# Substitutions in a nanobody against a Rhodobacterales lipoprotein

The nanobody covered a surface of β-strands and adjoining loops on a lipoprotein from Rhodobacterales. All structures and binding effects described here were computed, and none was measured.

Target sequence: MILRIALACTLVATPLMATEWRLKEGDRPLNSSELEALAGRTLTFYDDGRSTYSAGGSFSYTYSPANGGGTAFGTYHIAEDGSICTRFRNGLGRCDLYVLNGTRMLLITETGERYPVRPE

Starting nanobody: EVQLQESGGGLVQAGGSLRLSCAASGSISDIGRFGWYRQAPGKQREVVAVINSNGRAKYVDSVKGRFTISRDNAKNTVYLQMNSLKPEDTAVYYCNVRGKGPFGRQEWGKGTLVTVSS

Folding the sequences together gives this model.
């Protein structure tokens, strides 16, 4: 299932429709194997929010108590440009790019905001 | 729960100015970002400007140099100063707030109409 999303090549046939990610010096996007290794992991951001990726394509985000608590549920897939695209239950979606910069992993949003992931 | 109260829309001649305000009230975690979006008749809603909690602002190219977003963190209020208005700026303008963190919760205002006559 995970690799079948990459076969939707008719949807990405136009290069001018690709998202331009706002990278900084030293940013390296995760490669395919690193992206697939997110399955089964929970990533904690510095605001103590947590992203959880499941092998079956389920995604959740758990808010820290300081940010109101609770959990939002949805799905994710790996896009052809190497980004992670999520869709929440109301149909709203977004794509984000994970990068390594030195030893730090960061999530970069489509508007260029950067959110470091806490080391394990 | 958050409520957003927008004000400042109206009818203005081309070349004129308007200032939009949006006050956030209610039970909200720390606001990480305010934004202004707009939707012209027959078009999709698009971002106009965003401002993060540090005061850093970003704008769509079509409004750079004419519009200024600012925020008053003590009042949980965001402003959009719109100068040198053009007829193509005519739209319903929506306030948006987003909580802190990569997936901060979003709330939207009901919108305020801006009409720019030639």
């Amino acid at each position: 299932m995970i690799l079948r999303i990459a076969l939707a090549c008719t949807l990405v046939a136009t290069p001018l429709m690709a998202t331009e990610w706002r990278l900084k010096e030293g940013d390296r996007p995760l490669n395919s194997s690193e992206l697939e290794a997110l399955a089964g992991r929970t990533l904690t951001f510095y605001d103590d929010g947590r992203s959880t990726y499941s092998a079956g394509g389920s995604f959740s985000y758990t808010y820290s108590p300081a940010n109101g608590g609770g959990t939002a549920f949805g799905t994710y897939h790996i896009a052809e440009d190497g980004s992670i695209c999520t869709r929440f239950r109301n149909g709203l979606g977004r794509c984000d790019l994970y990068v390594l910069n030195g030893t730090r992993m960061l999530l970069i949003t489509e508007t260029g905001e950067r959110y470091p992931v806490r080391p394990e | 729960e958050v409520q957003l109260q927008e004000s400042g829309g109206g009818l203005v001649q081309a070349g004129g100015s308007l200032r939009l305000s949006c006050a956030a009230s209610g039970s909200i975690s720390d606001i990480g970002r305010f934004g202004w979006y707009r939707q012209a008749p027959g078009k999709q809603r698009e971002v106009v400007a965003v401002i993060n909690s540090n005061g850093r602002a970003k704008y769509v190219d079509s409004v750079k140099g004419r519009f200024t977003i600012s925020r008053d963190n003590a009042k949980n209020t965001v402003y959009l100063q719109m100068n040198s208005l053009k007829p193509e700026d005519t739209a319903v303008y929506y306030c948006n707030v987003r909580g802190k963190g990569p997936f901060g919760r979003q709330e939207w205002g009901k919108g305020t109409l801006v009409t720019v006559s030639s």

Residues are numbered sequentially along each chain, without antibody-specific numbering. Each trial altered the baseline, the best nanobody so far, and every substitution was on the binder.

## Trial 1: glutamate in place of Lys58, proline in place of Gly101

Lys58 in CDR2 hydrogen-bonded to the backbone of target Thr111 and lay near the like-charged target Arg22. Gly101 in CDR3 grazed target Asp47 and Tyr115. The predicted consequence was greatly weakened binding. No reliable pose emerged, and proline may have distorted the loop.

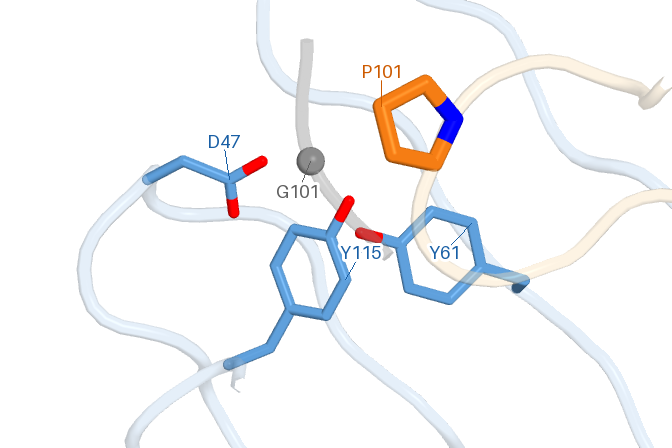
Proline in place of Gly101 near target Asp47, Tyr61 and Tyr115, with the old side chain gray, the new orange and target residues blue. Throughout, dashed lines are the polar contacts of just the one model drawn; the description keeps to bonds found in a majority of the models.

## Trial 2: glutamine in place of Gly104, phenylalanine in place of Arg105

In CDR3, Gly104 brushed target Tyr63, while Arg105 rested against it and hydrogen-bonded to the target backbone at Asn67 and Gly69. Relative to the baseline, the pair was predicted to strongly disfavor complex formation. The pose became uncertain, leaving the cause unresolved.

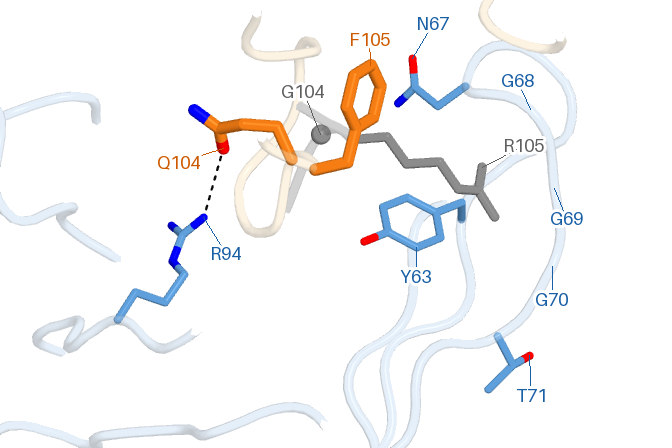
Glutamine at 104 and phenylalanine at 105, with target Tyr63, Asn67 and Gly69.

## Trial 3: glycine in place of Ser29, glutamate in place of Gly104

Ser29 in CDR1 lightly touched target Ala66, as Gly104 did target Tyr63. Applied to the baseline, these substitutions disfavored binding in the model. No dependable pose emerged, and the slight original contacts offered no explanation.

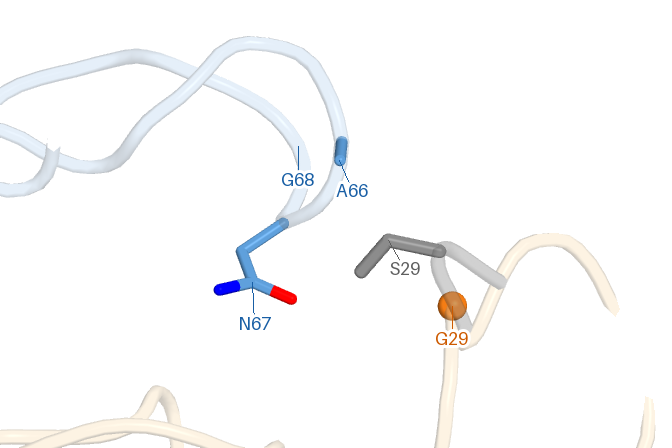
Glycine in place of Ser29, beside target Ala66, Asn67 and Gly68.

## Trial 4: tyrosine in place of Arg105, lysine in place of Gln106

Arg105 held target Tyr63, Asn67 and Gly69, whereas Gln106 had no lasting contact. The variant was predicted to associate more readily and became the baseline. In a shifted pose, Tyr105 only grazed target Asn67, while Lys106 formed a salt bridge to target Glu113 as binder Arg33 lost its own. The new bridge may have helped, although neither substitution was tested alone.

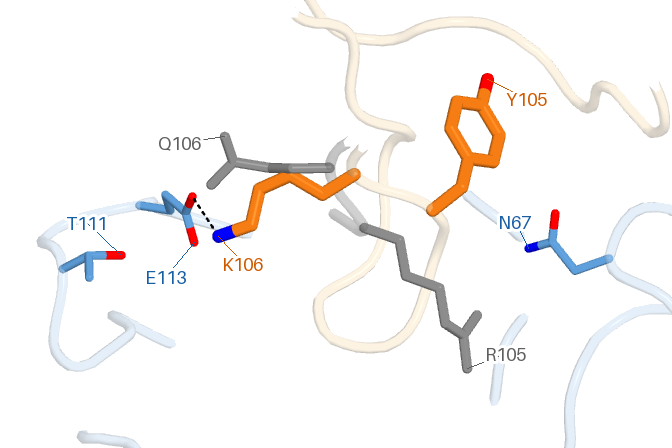
Tyrosine at 105 and lysine at 106 with target Asn67, Thr111 and Glu113, the old binder overlaid on the new pose.

## Trial 5: threonine in place of Lys58 and Phe103, asparagine in place of Gly101, phenylalanine in place of Tyr105

Phe103 in CDR3 nestled among target Phe59, Tyr61, Tyr63, Phe88 and Arg94. Lys58 lay near target Lys24, and Gly101 and Tyr105 made glancing contacts. The resulting complex was predicted to be far looser, with no credible pose. Threonine was probably too small to replace the ring in that aromatic pocket.

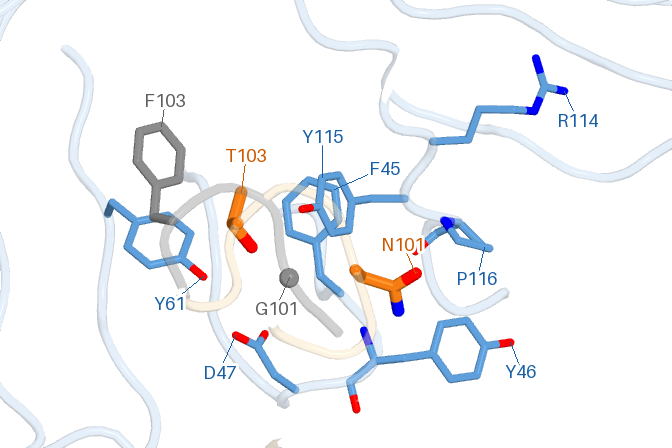
Threonine at 103 and asparagine at 101, overlaid on the baseline pose near target Phe45, Tyr61 and Tyr115.

## Trial 6: valine in place of Ile28, lysine in place of Asn54, asparagine in place of Tyr59, aspartate in place of Gly104

Ile28 in CDR1 and Asn54 and Tyr59 in CDR2 had no steady contacts, while Gly104 skimmed target Asp47 and Asn67. The variant engaged the target more tightly in the prediction and became the baseline.

The pose shifted, and the backbones of Asn59 and Asp104 hydrogen-bonded to target Arg22 and Tyr63, respectively. Val28 and Lys54 stayed unengaged. Binder Arg33 regained target Glu113, and framework Arg45 and Val47 settled against target Leu92 and Thr111. The gain plausibly reflected this overall reseating.

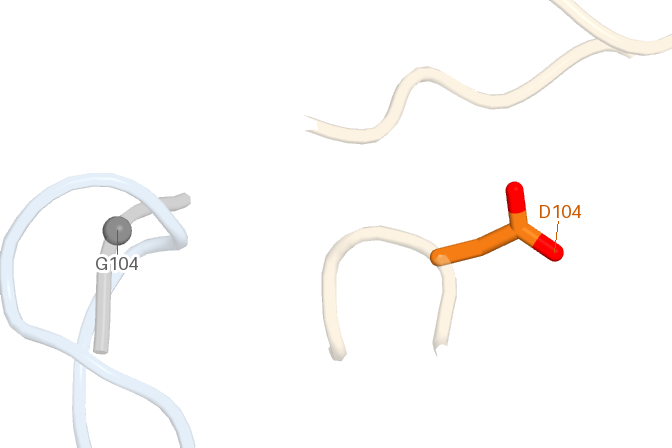
Aspartate in place of Gly104, the old binder overlaid on the new pose, with no target residue near enough to draw.

## Trial 7: leucine in place of Lys58, methionine in place of Gly101

Lys58 now hydrogen-bonded to the backbone of target Gly112, and the Gly101 backbone to target Asp47. The computed consequence was much weaker binding, without a reliable pose. Leucine could not donate a side-chain hydrogen bond, and methionine may have crowded the loop.

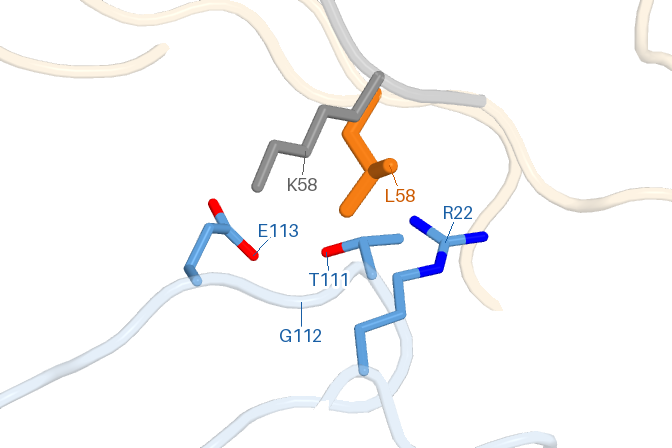
Leucine in place of Lys58, overlaid on the baseline pose near target Arg22, Thr111 and Gly112.

## Trial 8: leucine in place of Val50, glutamate in place of Tyr105

Val50 in CDR2 brushed target Thr111 and Glu113, and Tyr105 brushed target Tyr63 and Asn67. In the model, the pair seemed to disfavor complex formation. Leu50 pressed against target Met17 and Thr111, while Glu105 grazed target Tyr63. The pose shifted, breaking the Arg33 salt bridge and Lys58 hydrogen bond, which perhaps outweighed the added packing.

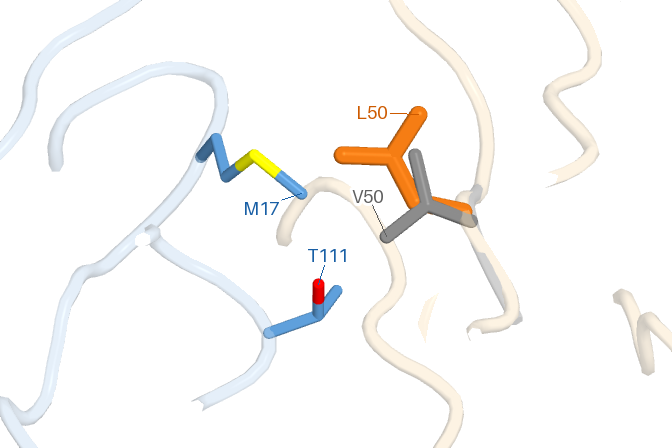
Leucine in place of Val50 with target Met17 and Thr111, the old binder overlaid on the new pose.

## Trial 9: lysine in place of Arg98

Arg98 in CDR3 hydrogen-bonded to target Tyr115 but lay near the positive target Arg94. This single substitution was predicted to favor binding and was carried forward. Lysine kept both relationships. Binder Tyr37, Val50 and Arg33 gained contacts with target Leu92, Thr111 and Tyr115, respectively, although Asp104 and Lys106 released target Tyr63. The slimmer side chain may have let its neighbors settle closer.

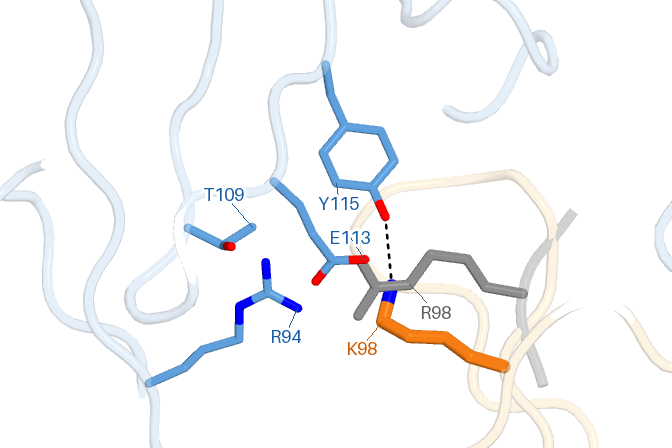
Lysine in place of Arg98, with target Arg94, Glu113 and Tyr115.

## Trial 10: glycine in place of Val50, aspartate in place of Pro102

Val50 lay against target Thr111. Pro102 in CDR3 sat on target Phe45 and Tyr115, its backbone hydrogen-bonded to target Arg94. The variant was predicted to associate far less readily and had no convincing pose. Glycine removed packing, and aspartate probably suited the aromatic surface poorly.

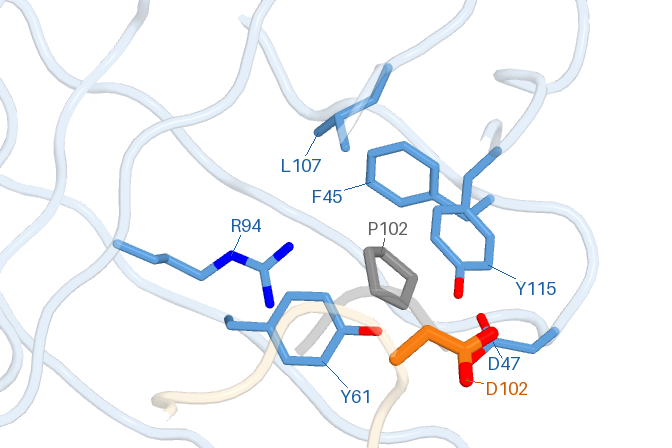
Aspartate in place of Pro102, with target Phe45, Arg94 and Tyr115.

## Trial 11: phenylalanine in place of Gly32, glycine in place of Arg33

In CDR1, Gly32 had no steady contact, while Arg33 paired with target Glu113 and hydrogen-bonded to target Tyr115. The modelled complex was likely tighter, and the variant became the baseline. Neither new residue held the target, but binder Lys98 took over the salt bridge and Val60 met target Glu110. Removing the arginine may have freed Glu113 for the lysine.

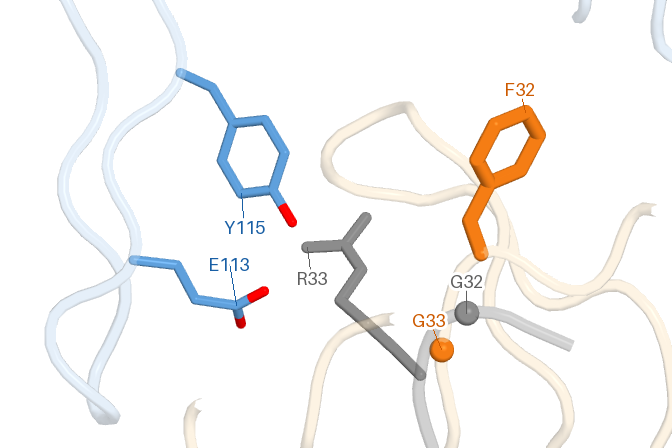
Phenylalanine at 32 and glycine at 33, with target Glu113 and Tyr115.

## Trial 12: serine in place of Arg56, tyrosine in place of Asn59, valine in place of Lys98, threonine in place of Asp104

Arg56 in CDR2 was unengaged, Asn59 held target Arg22, Lys98 held target Glu113 and Tyr115, and Asp104 lay near the like-charged target Asp47. The variant was predicted to engage much less tightly. In a shifted pose, the Thr104 backbone bonded to target Tyr63, but the other three new residues had no lasting contacts. Losing the polar links probably outweighed any relief of repulsion.

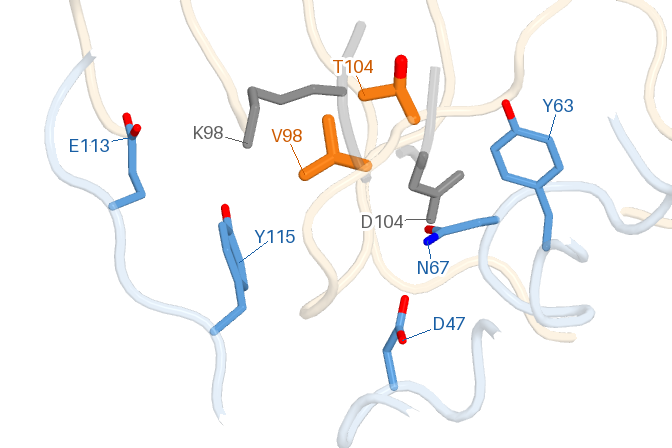
Valine at 98 and threonine at 104, with target Asp47, Tyr63, Glu113 and Tyr115.

## Trial 13: serine in place of Gly101, alanine in place of Pro102, valine in place of Phe103, threonine in place of Lys106

Gly101 grazed the target, Pro102 and Phe103 occupied its aromatic patch, and Lys106 hydrogen-bonded to target Asn67. The predicted consequence was severely weakened binding, with no trustworthy pose. Shrinking both central residues probably left the patch underfilled.

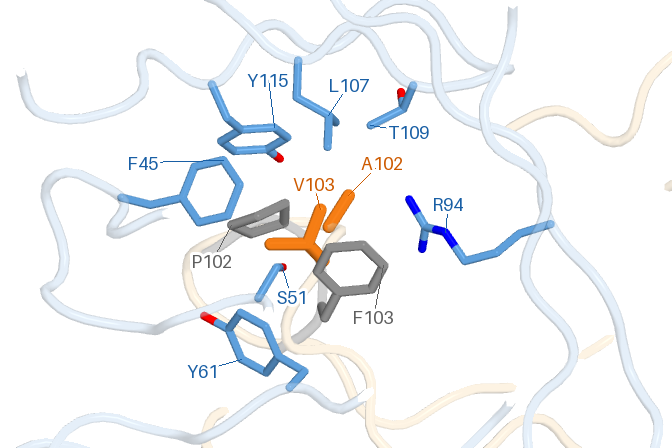
Alanine at 102 and valine at 103, with target Phe45, Tyr61, Leu107 and Tyr115.

## Trial 14: phenylalanine in place of Val50, tyrosine in place of Asp104

Val50 rested on target Thr111 and Glu113, and Asp104 remained near target Asp47. The pair was computed to strongly disfavor complex formation. Phe50 kept both partners and Tyr104 brushed target Tyr63, but binder Val60 lost target Glu110, and Asp61 and Phe103 each lost a hydrogen bond. The added bulk may have pried these contacts apart.

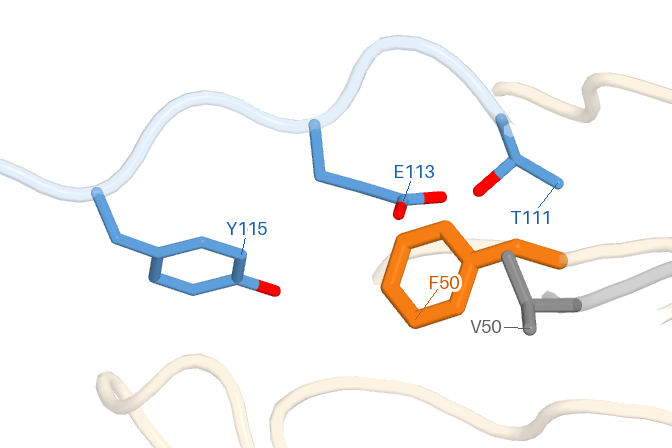
Phenylalanine in place of Val50, with target Thr111, Glu113 and Tyr115.

## Trial 15: histidine in place of Lys98 and Gly101

Lys98 held target Glu113 and Tyr115, while Gly101 skimmed target Asp47 and Tyr115. Applied to the baseline, the histidines were predicted to disfavor binding heavily. No reliable pose remained. Shorter and mostly uncharged, histidine was probably a poor replacement in the salt bridge.

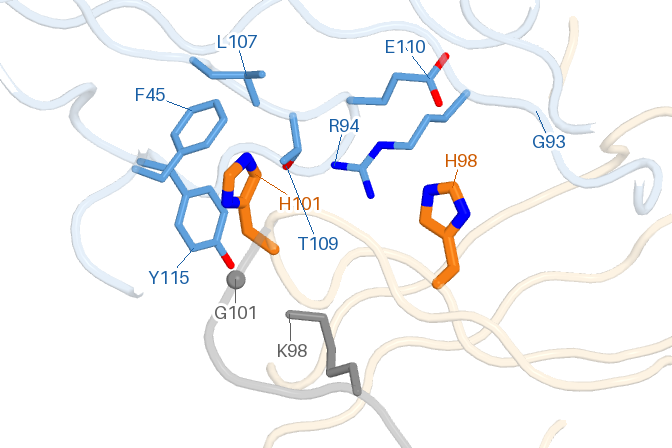
Histidines at 98 and 101, with target Phe45, Arg94 and Tyr115.

## Trial 16: tyrosine in place of Phe103, histidine in place of Tyr105

Phe103 filled the aromatic pocket, and Tyr105 now lay on target Leu92 and hydrogen-bonded to target Arg94. The variant was expected to associate far less readily. Tyr103 stayed in the pocket but lost target Phe59 and Leu107, while His105 merely grazed target Tyr63 and Asn67. The extra hydroxyl may have prevented deep seating, though the histidine could also have been responsible.

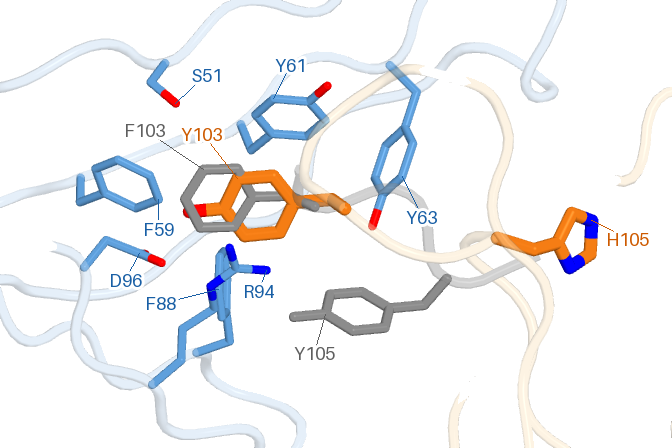
Tyrosine at 103 and histidine at 105, with target Phe59, Tyr61, Phe88 and Arg94.

## Trial 17: threonine in place of Gly33, tyrosine in place of Asn59, valine in place of Lys98, lysine in place of Tyr105

Gly33 was unengaged, while Asn59 held target Arg22, Lys98 target Glu113 and Tyr115, and Tyr105 target Leu92 and Arg94. The predicted complex was far looser, and its pose uncertain. Valine could not form the salt bridge, and Lys105 may have been repelled by target Arg94.

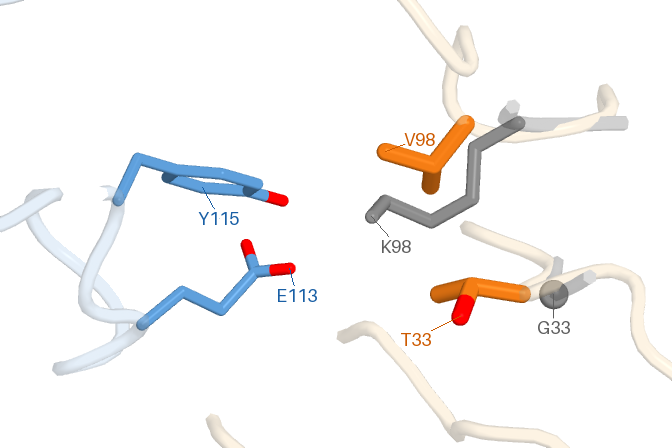
Threonine at 33 and valine at 98, overlaid on the baseline pose with target Glu113 and Tyr115.

## What the predictions favored

The best design came from trial 11 and also carried the substitutions of trials 4, 6 and 9. It had a confidently modelled interface and was predicted to bind far better than the starting nanobody.

Final nanobody: EVQLQESGGGLVQAGGSLRLSCAASGSVSDIFGFGWYRQAPGKQREVVAVINSKGRAKNVDSVKGRFTISRDNAKNTVYLQMNSLKPEDTAVYYCNVKGKGPFDYKEWGKGTLVTVSS

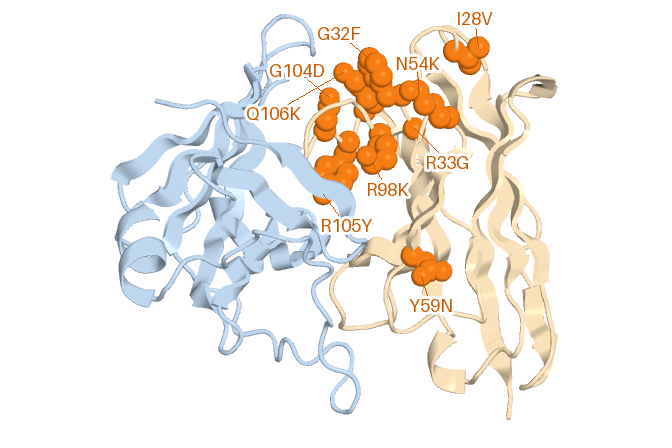
The final complex, with the target pale blue, the binder pale orange and substituted side chains as orange spheres.

The predictions favored a hydrophobic CDR3 tip, with Pro102 on target Phe45 and Tyr115, and Phe103 among target Phe59, Tyr61, Phe88, Arg94 and Leu107. Around it, they favored lysine at 98 to reach target Glu113 and Tyr115, and tyrosine at 105 to meet target Leu92 and Arg94.

CDR2 and the framework widened the interface. Compact Val47 and Val50 lay on target Thr111, Tyr37 and Arg45 covered target Leu92, and Lys58, Asn59 and Asp61 supplied polar links to target Gly112 and Arg22.

The models argued against replacing Gly101 or Lys58, shrinking or adding polarity to the tip, resizing Val50, and removing the charge at 98. These cautions came from combined substitutions, so each remained an inference. Only the predicted benefit of lysine in place of Arg98 was isolated.